The target was a Rieske (2Fe-2S) protein from Haloarculaceae.

Target sequence: MSEHKPDAPQETSLHHVAPESEIPEGERRIIEIDGREIAVFNIDGTYHAVLNYCTHQSGPVCEGMVHGIMALDDENELTYTEDEYLSCPWHGWTFDIETGKHTGGTKHRLVKYETEVKDGDVYLVRGN

Starting minibinder sequence: GPRERLELAKAILERVKREYPEIPVEFLIQIISYLVAKGASPEEVYRYMEENVEDVKEDVRAR

Predicted structure:
Amino acid sequence: MSEHKPDAPQETSLHHVAPESEIPEGERRIIEIDGREIAVFNIDGTYHAVLNYCTHQSGPVCEGMVHGIMALDDENELTYTEDEYLSCPWHGWTFDIETGKHTGGTKHRLVKYETEVKDGDVYLVRGN
Amino acid sequence: GPRERLELAKAILERVKREYPEIPVEFLIQIISYLVAKGASPEEVYRYMEENVEDVKEDVRAR
Repeated sequence: MSEHKPDAPQETSLHHVAPESEIPEGERRIIEIDGREIAVFNIDGTYHAVLNYCTHQSGPVCEGMVHGIMALDDENELTYTEDEYLSCPWHGWTFDIETGKHTGGTKHRLVKYETEVKDGDVYLVRGN
Repeated sequence: GPRERLELAKAILERVKREYPEIPVEFLIQIISYLVAKGASPEEVYRYMEENVEDVKEDVRAR
């Protein structure tokens, strides 16, 4: 009986980040994967994974402040958003954490990764 | 609180818009939102604009 060789490499994989309890709301965990720093933020119970690289001048964007910005509401009045925007500590370039988009320009976007919670632990979803 | 922060930020924005009409409002909003989140007073925001307007204009041109 010949052994069937394995030939279906896994095209995605899960990289363990931390137990949920170790990333409370409003906090982040920075990890290193393949020479890249990636931060996983807990914002209102949702996890967001962001590459620690600001598109402005390569600053450590994930070491920056998470805060709200002024925006127009449904009635076209200025209000503040929830704390869902990340500002790079070098020059204050500010990005929407959910989309990665720069609030001052449409062409700049942070690199983001998918996350998954499995059995009470947070994982980064890798494309390889 | 949040209401006081919003009213402060709106007042700053109205003044800065008048003083720097050449800068797109989205850049002004970004700058003001960031500085106010860091605890800047109105006077600190106005000084920041005075000291950094040319850098801001360069960022606008590069967008």

All structures here are computer models of target and binder together, and all binding outcomes are predictions drawn from them, not measurements.

Relative to the starting design, the first baseline, the binder replacements Ala37→Tyr and Lys38→Arg greatly weakened the predicted association. In helix 2, Ala37 had rested against the target's His67, and Lys38 against its Met65. The variant could not be placed reliably on the target, so its contacts are unknown. Tyrosine may have been too bulky for a spot that fitted alanine, but arginine could share the blame.

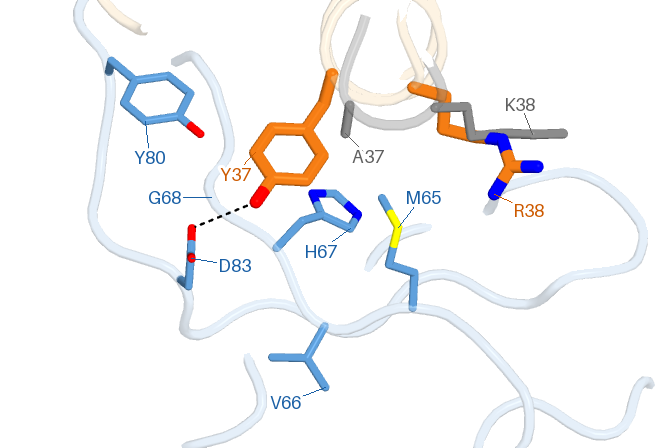
Ala37→Tyr and Lys38→Arg near the target's Met65 and His67, with old side chains gray, new ones orange and target residues blue. The close-ups each come from a single predicted structure, whose polar contacts are dashed; some don't hold up in repeat predictions, and the text doesn't count them.

Ala9→Gly in helix 1, together with Ile29→Leu in helix 2, appeared to improve modeled binding. Ile29 had touched only the target's Met70, whereas Leu29 also reached Ala71 and Leu78. Gly9 gave up alanine's contact with the target's Tyr80 and only grazed Met70 and Leu78. The binder's Arg5 gained a hydrogen bond to Tyr80, and its Val25 met the target's Leu72. Leucine, branching farther from the backbone, may have fitted this hydrophobic strand surface better, though neither replacement was tested alone. The pair became the new baseline.

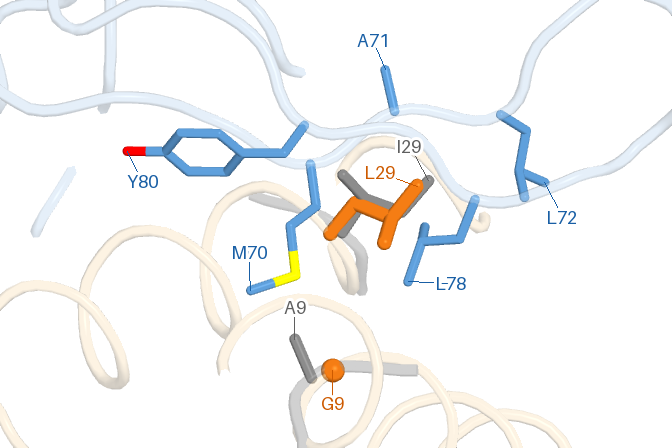
Ile29→Leu and Ala9→Gly beside the target's Met70, Ala71, Leu72, Leu78 and Tyr80.

When Gln30→Thr was applied to helix 2, predicted binding went down. Gln30 had lain against the target's Trp93, Thr94 and His102, hydrogen bonding to the Thr94 backbone and to His102. Threonine exchanged all this for a hydrogen bond to the target's Thr103. It was probably too short to reach the partners of glutamine's amide, and Gln30 stayed.

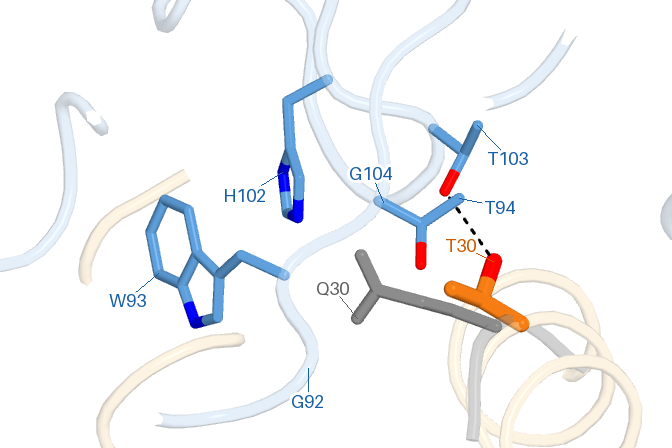
Gln30→Thr near the target's Trp93, Thr94, His102 and Thr103.

The computed effect of Leu29→Met with Gln30→His was reduced target engagement compared with the baseline. Met29 touched the same target residues as leucine. His30 turned to the target's Ile69 and Thr103, hydrogen bonding to the latter but abandoning Trp93, Thr94 and His102. That loss was the likelier cause, although methionine's share could not be separated.

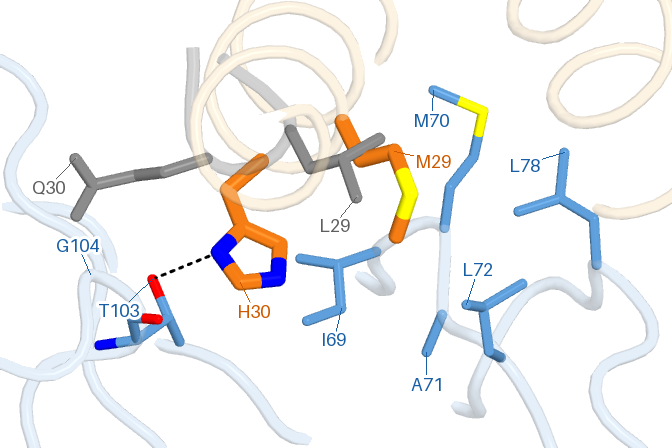
Gln30→His and Leu29→Met with the target's Ile69, Met70, Leu78 and Thr103.

With Leu29→Val and Gln30→Asn in place, the target was expected to be held far more weakly. Each side chain was a carbon shorter than before. Val29 kept the target's Met70 but lost Ala71 and Leu78, while Asn30, despite retaining an amide, only hydrogen bonded to the target's Thr103. Reach therefore seemed to matter as well as chemical class, and the baseline stood.

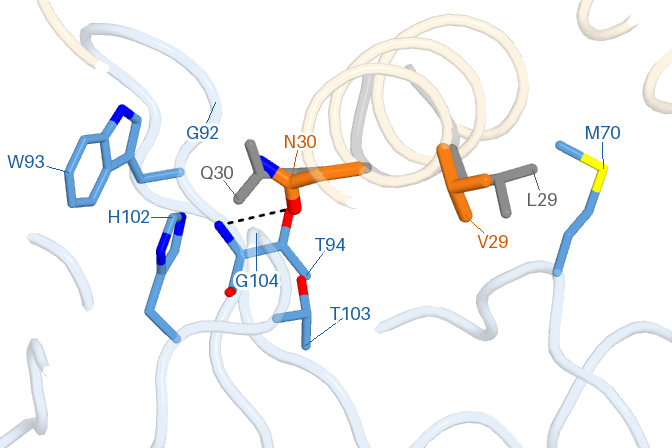
Gln30→Asn and Leu29→Val near the target's Met70, Thr94, His102 and Thr103.

The variant combining Arg5→Ile in helix 1 with Leu29→Ile was predicted to perform on par with the baseline. Ile5 still lay against the target's Met70 and Tyr80, but could not form arginine's hydrogen bond to Tyr80. Ile29 kept the target's Met70 and Leu78 and traded Ala71 for Leu72. A tie can mean either neutral replacements or opposing ones, and this variant was not carried forward.

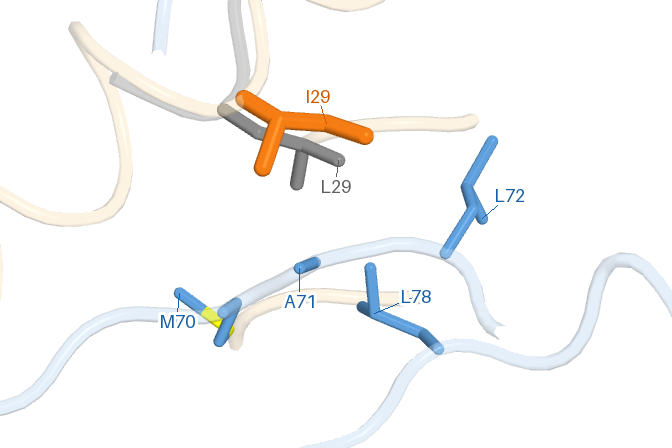
Leu29→Ile beside the target's Met70, Ala71, Leu72 and Leu78.

Relative to the baseline, Leu6→Phe in helix 1 did not alter the predicted association. The ring preserved leucine's contacts with the target's Leu78, Thr79 and Tyr80 and added Met70, while the binder's Val36 lost touch with that methionine. The extra hydrophobic bulk seemed to rearrange the packing without improving it, so Leu6 remained.

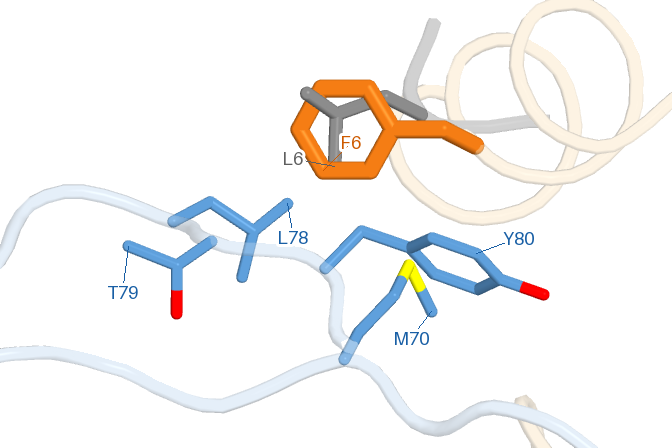
Leu6→Phe beside the target's Met70, Leu78, Thr79 and Tyr80.

Arg5→Trp, paired with Val25→Lys in helix 2, appeared to have no effect on modeled binding. Trp5 covered the target's Met70 and Tyr80 without the former hydrogen bond. Lys25 met the target's Leu72 as valine had, presumably through the hydrocarbon part of its side chain. With these partners unchanged, the larger residues offered no net advantage and were left behind.

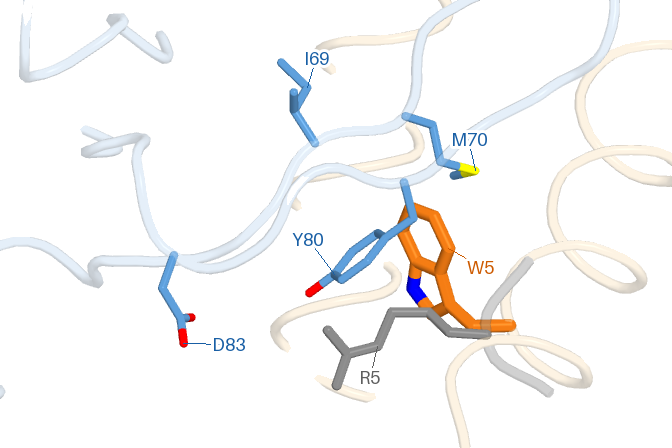
Arg5→Trp near the target's Ile69, Met70, Tyr80 and Asp83.

When Leu6→Glu was applied, predicted binding stayed flat. Glutamate still touched the target's Thr79 and Tyr80 and hydrogen bonded to the Tyr80 backbone, but both it and the binder's Lys10 were out of contact with the target's Leu78. The polar gain may have balanced the lost packing. Position 6 had now tolerated both a ring and a charge, and leucine was kept.

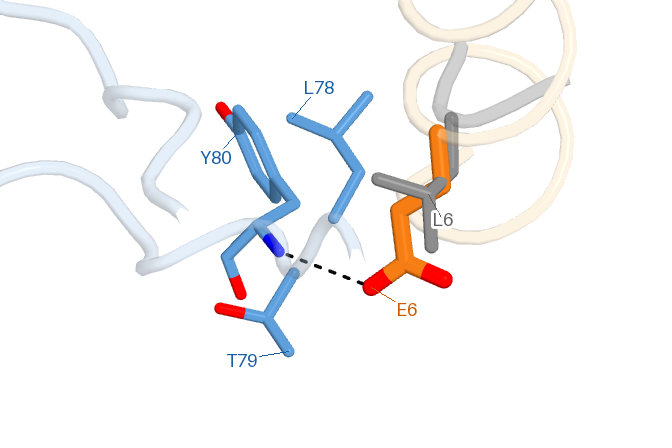
Leu6→Glu beside the target's Leu78, Thr79 and Tyr80.

The computed effect of Glu26→Gln and Phe27→Met, both in helix 2, was target engagement comparable to the baseline. Gln26 sat against the target's Gly104 as glutamate had, suggesting that the charge was dispensable. Phe27 had covered the target's loop residues His102, Gly104 and Thr106, whereas methionine merely brushed His102 and Gly104. The contacts did not explain why this cost so little. Neither replacement was retained.

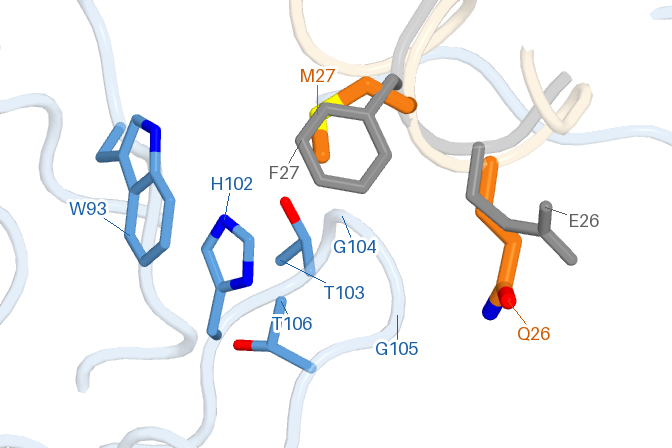
Phe27→Met and Glu26→Gln along the target's loop from His102 to Thr106.

With Glu26→Ser and Phe27→Ala at those same positions, the target was expected to be held more weakly. Ser26 came only lightly against the target's Thr103 and Gly104, and Ala27 had no lasting contact. Since glutamine and methionine had been tolerated, this glycine-containing loop seemed to need some side-chain bulk from the binder, though which position mattered more was unresolved. The baseline was unchanged.

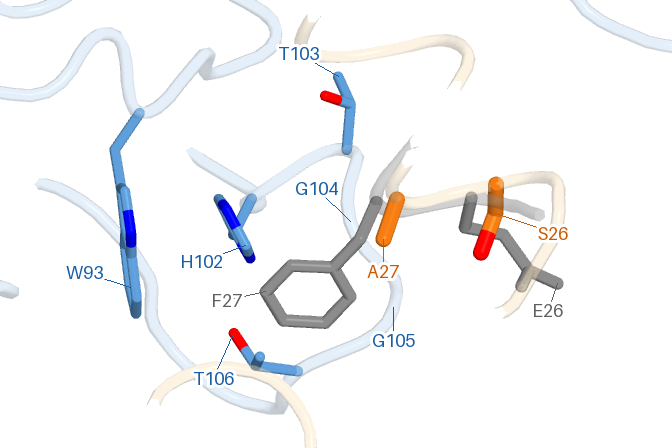
Phe27→Ala and Glu26→Ser near the target's His102, Thr103, Gly104 and Thr106.

The variant carrying Arg5→Ile alone was predicted to perform better than the baseline, and it took over that role. Isoleucine kept the contacts with the target's Met70 and Tyr80 while giving up the hydrogen bond to Tyr80. A compact hydrophobic side chain may suit that methionine and aromatic ring better than a flexible, charged one. The result also suggested that Leu29→Ile had canceled this benefit in the earlier pairing, an argument for leucine at position 29.

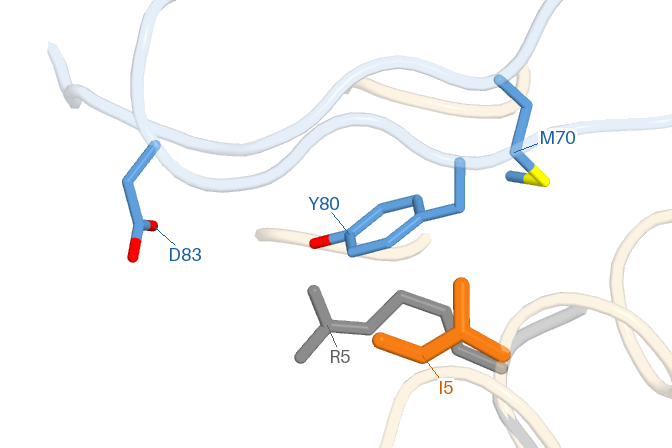
Arg5→Ile near the target's Met70, Tyr80 and Asp83.

Relative to this new baseline, Ser33→Asp in helix 2 with Val53→Gln in helix 3 left the predicted association unaltered. Like serine, Asp33 touched the target's Ile69 and hydrogen bonded to the Met70 backbone, and it also rested against Met70. Position 53 had no sustained target contact either way. The binder's Asp59 lost its hydrogen bond to the target's Trp93 but kept the one to His56. Either small polar residue seemed able to serve at position 33, and the pair was not adopted.

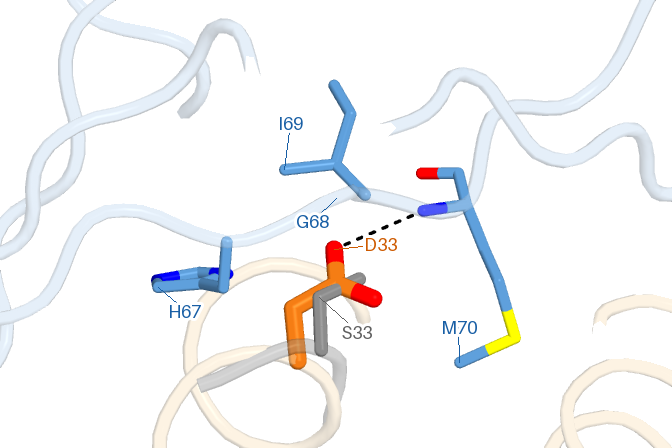
Ser33→Asp beside the target's His67, Gly68, Ile69 and Met70.

Pro42→Ala in helix 3 appeared to make no difference to modeled binding. Neither residue engaged the target, and the binder's Pro2 newly touching the target's Tyr80 brought no evident benefit. Proline stayed.

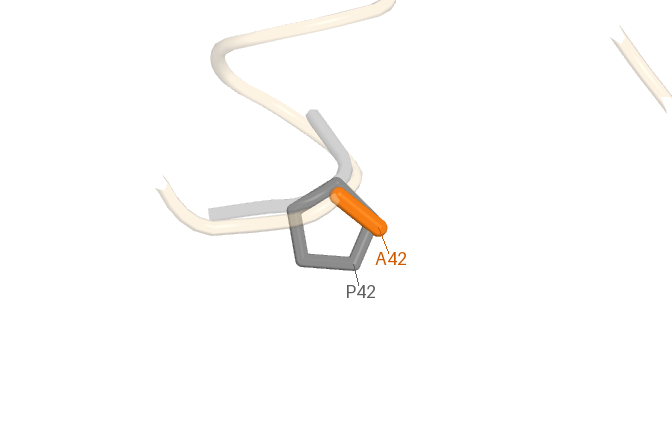
Pro42→Ala, with no target residue close enough to be drawn.

When Leu29→Phe and Ala37→His were applied, predicted binding went down. Phe29 added the target's Leu72 to leucine's partners, and His37 touched the target's Met65 and His67 as alanine had. However, the binder's Ile5 and Val36 lost the target's Met70, and its Val25 lost Leu72. One or both rings may have displaced neighboring contacts, consistent with the earlier setback involving tyrosine at position 37. The baseline was kept.

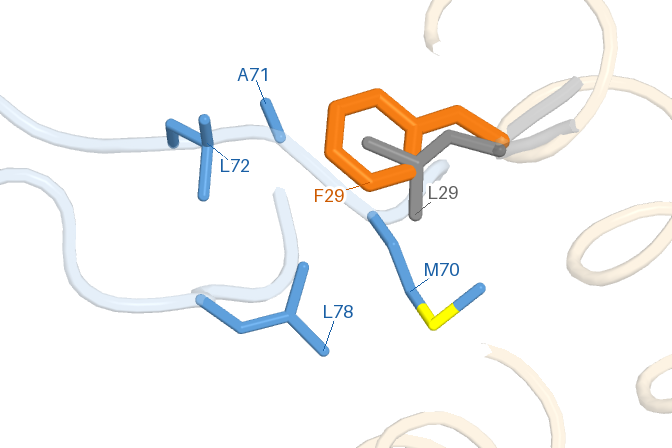
Leu29→Phe beside the target's Met70, Ala71, Leu72 and Leu78.

The computed effect of Ala11→Glu in helix 1 was target engagement similar to the baseline. Neither side chain made a lasting contact with the target, so the added charge presumably had nothing there to act on. It was not carried forward.

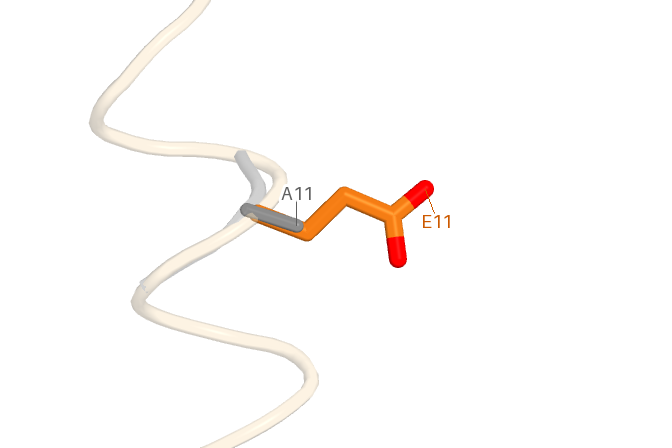
Ala11→Glu, with no target residue near enough to be shown.

The best design overall carried Arg5→Ile, Ala9→Gly and Ile29→Leu. Its interface was modeled with confidence, and it was predicted to bind far better than the starting design.

Final sequence: GPREILELGKAILERVKREYPEIPVEFLLQIISYLVAKGASPEEVYRYMEENVEDVKEDVRAR

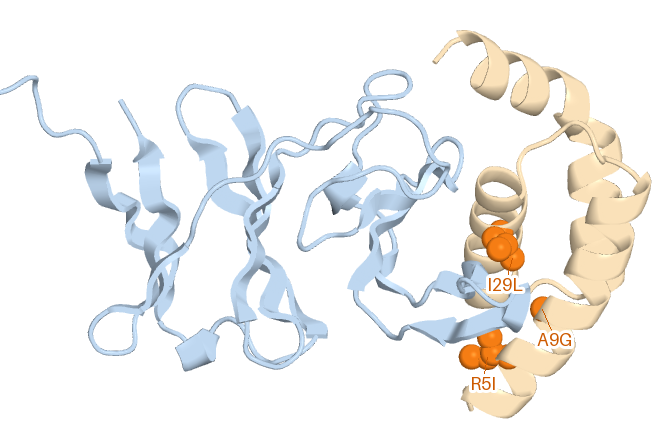
The whole final complex, with the target pale blue, the binder pale orange and the side chains that differ from the start as orange spheres.

For this target, the predictions favor medium-sized hydrophobic side chains over its Met70, Ala71, Leu78 and Tyr80, supplied best by the binder's Ile5 and Leu29, with Gly9 accompanying them. They also favor glutamine at binder position 30, long enough to hydrogen bond to the target's Thr94 backbone and His102. A small polar residue at position 33 can bond to the target's Met70 backbone, alanine suits position 37 against its Met65 and His67, and positions 26 and 27 need some bulk against its Gly104 loop. The binder's Tyr34 and Asp59 also contacted the target but were never varied, while position 6 was permissive.

The predictions argue against replacing Gln30 with the residues tried, and against shrinking positions 26 and 27 together. They also discourage valine or phenylalanine at position 29 and rings at position 37, though that evidence came from paired replacements. Changes away from the interface, at positions 11, 42 and 53, brought no predicted gain.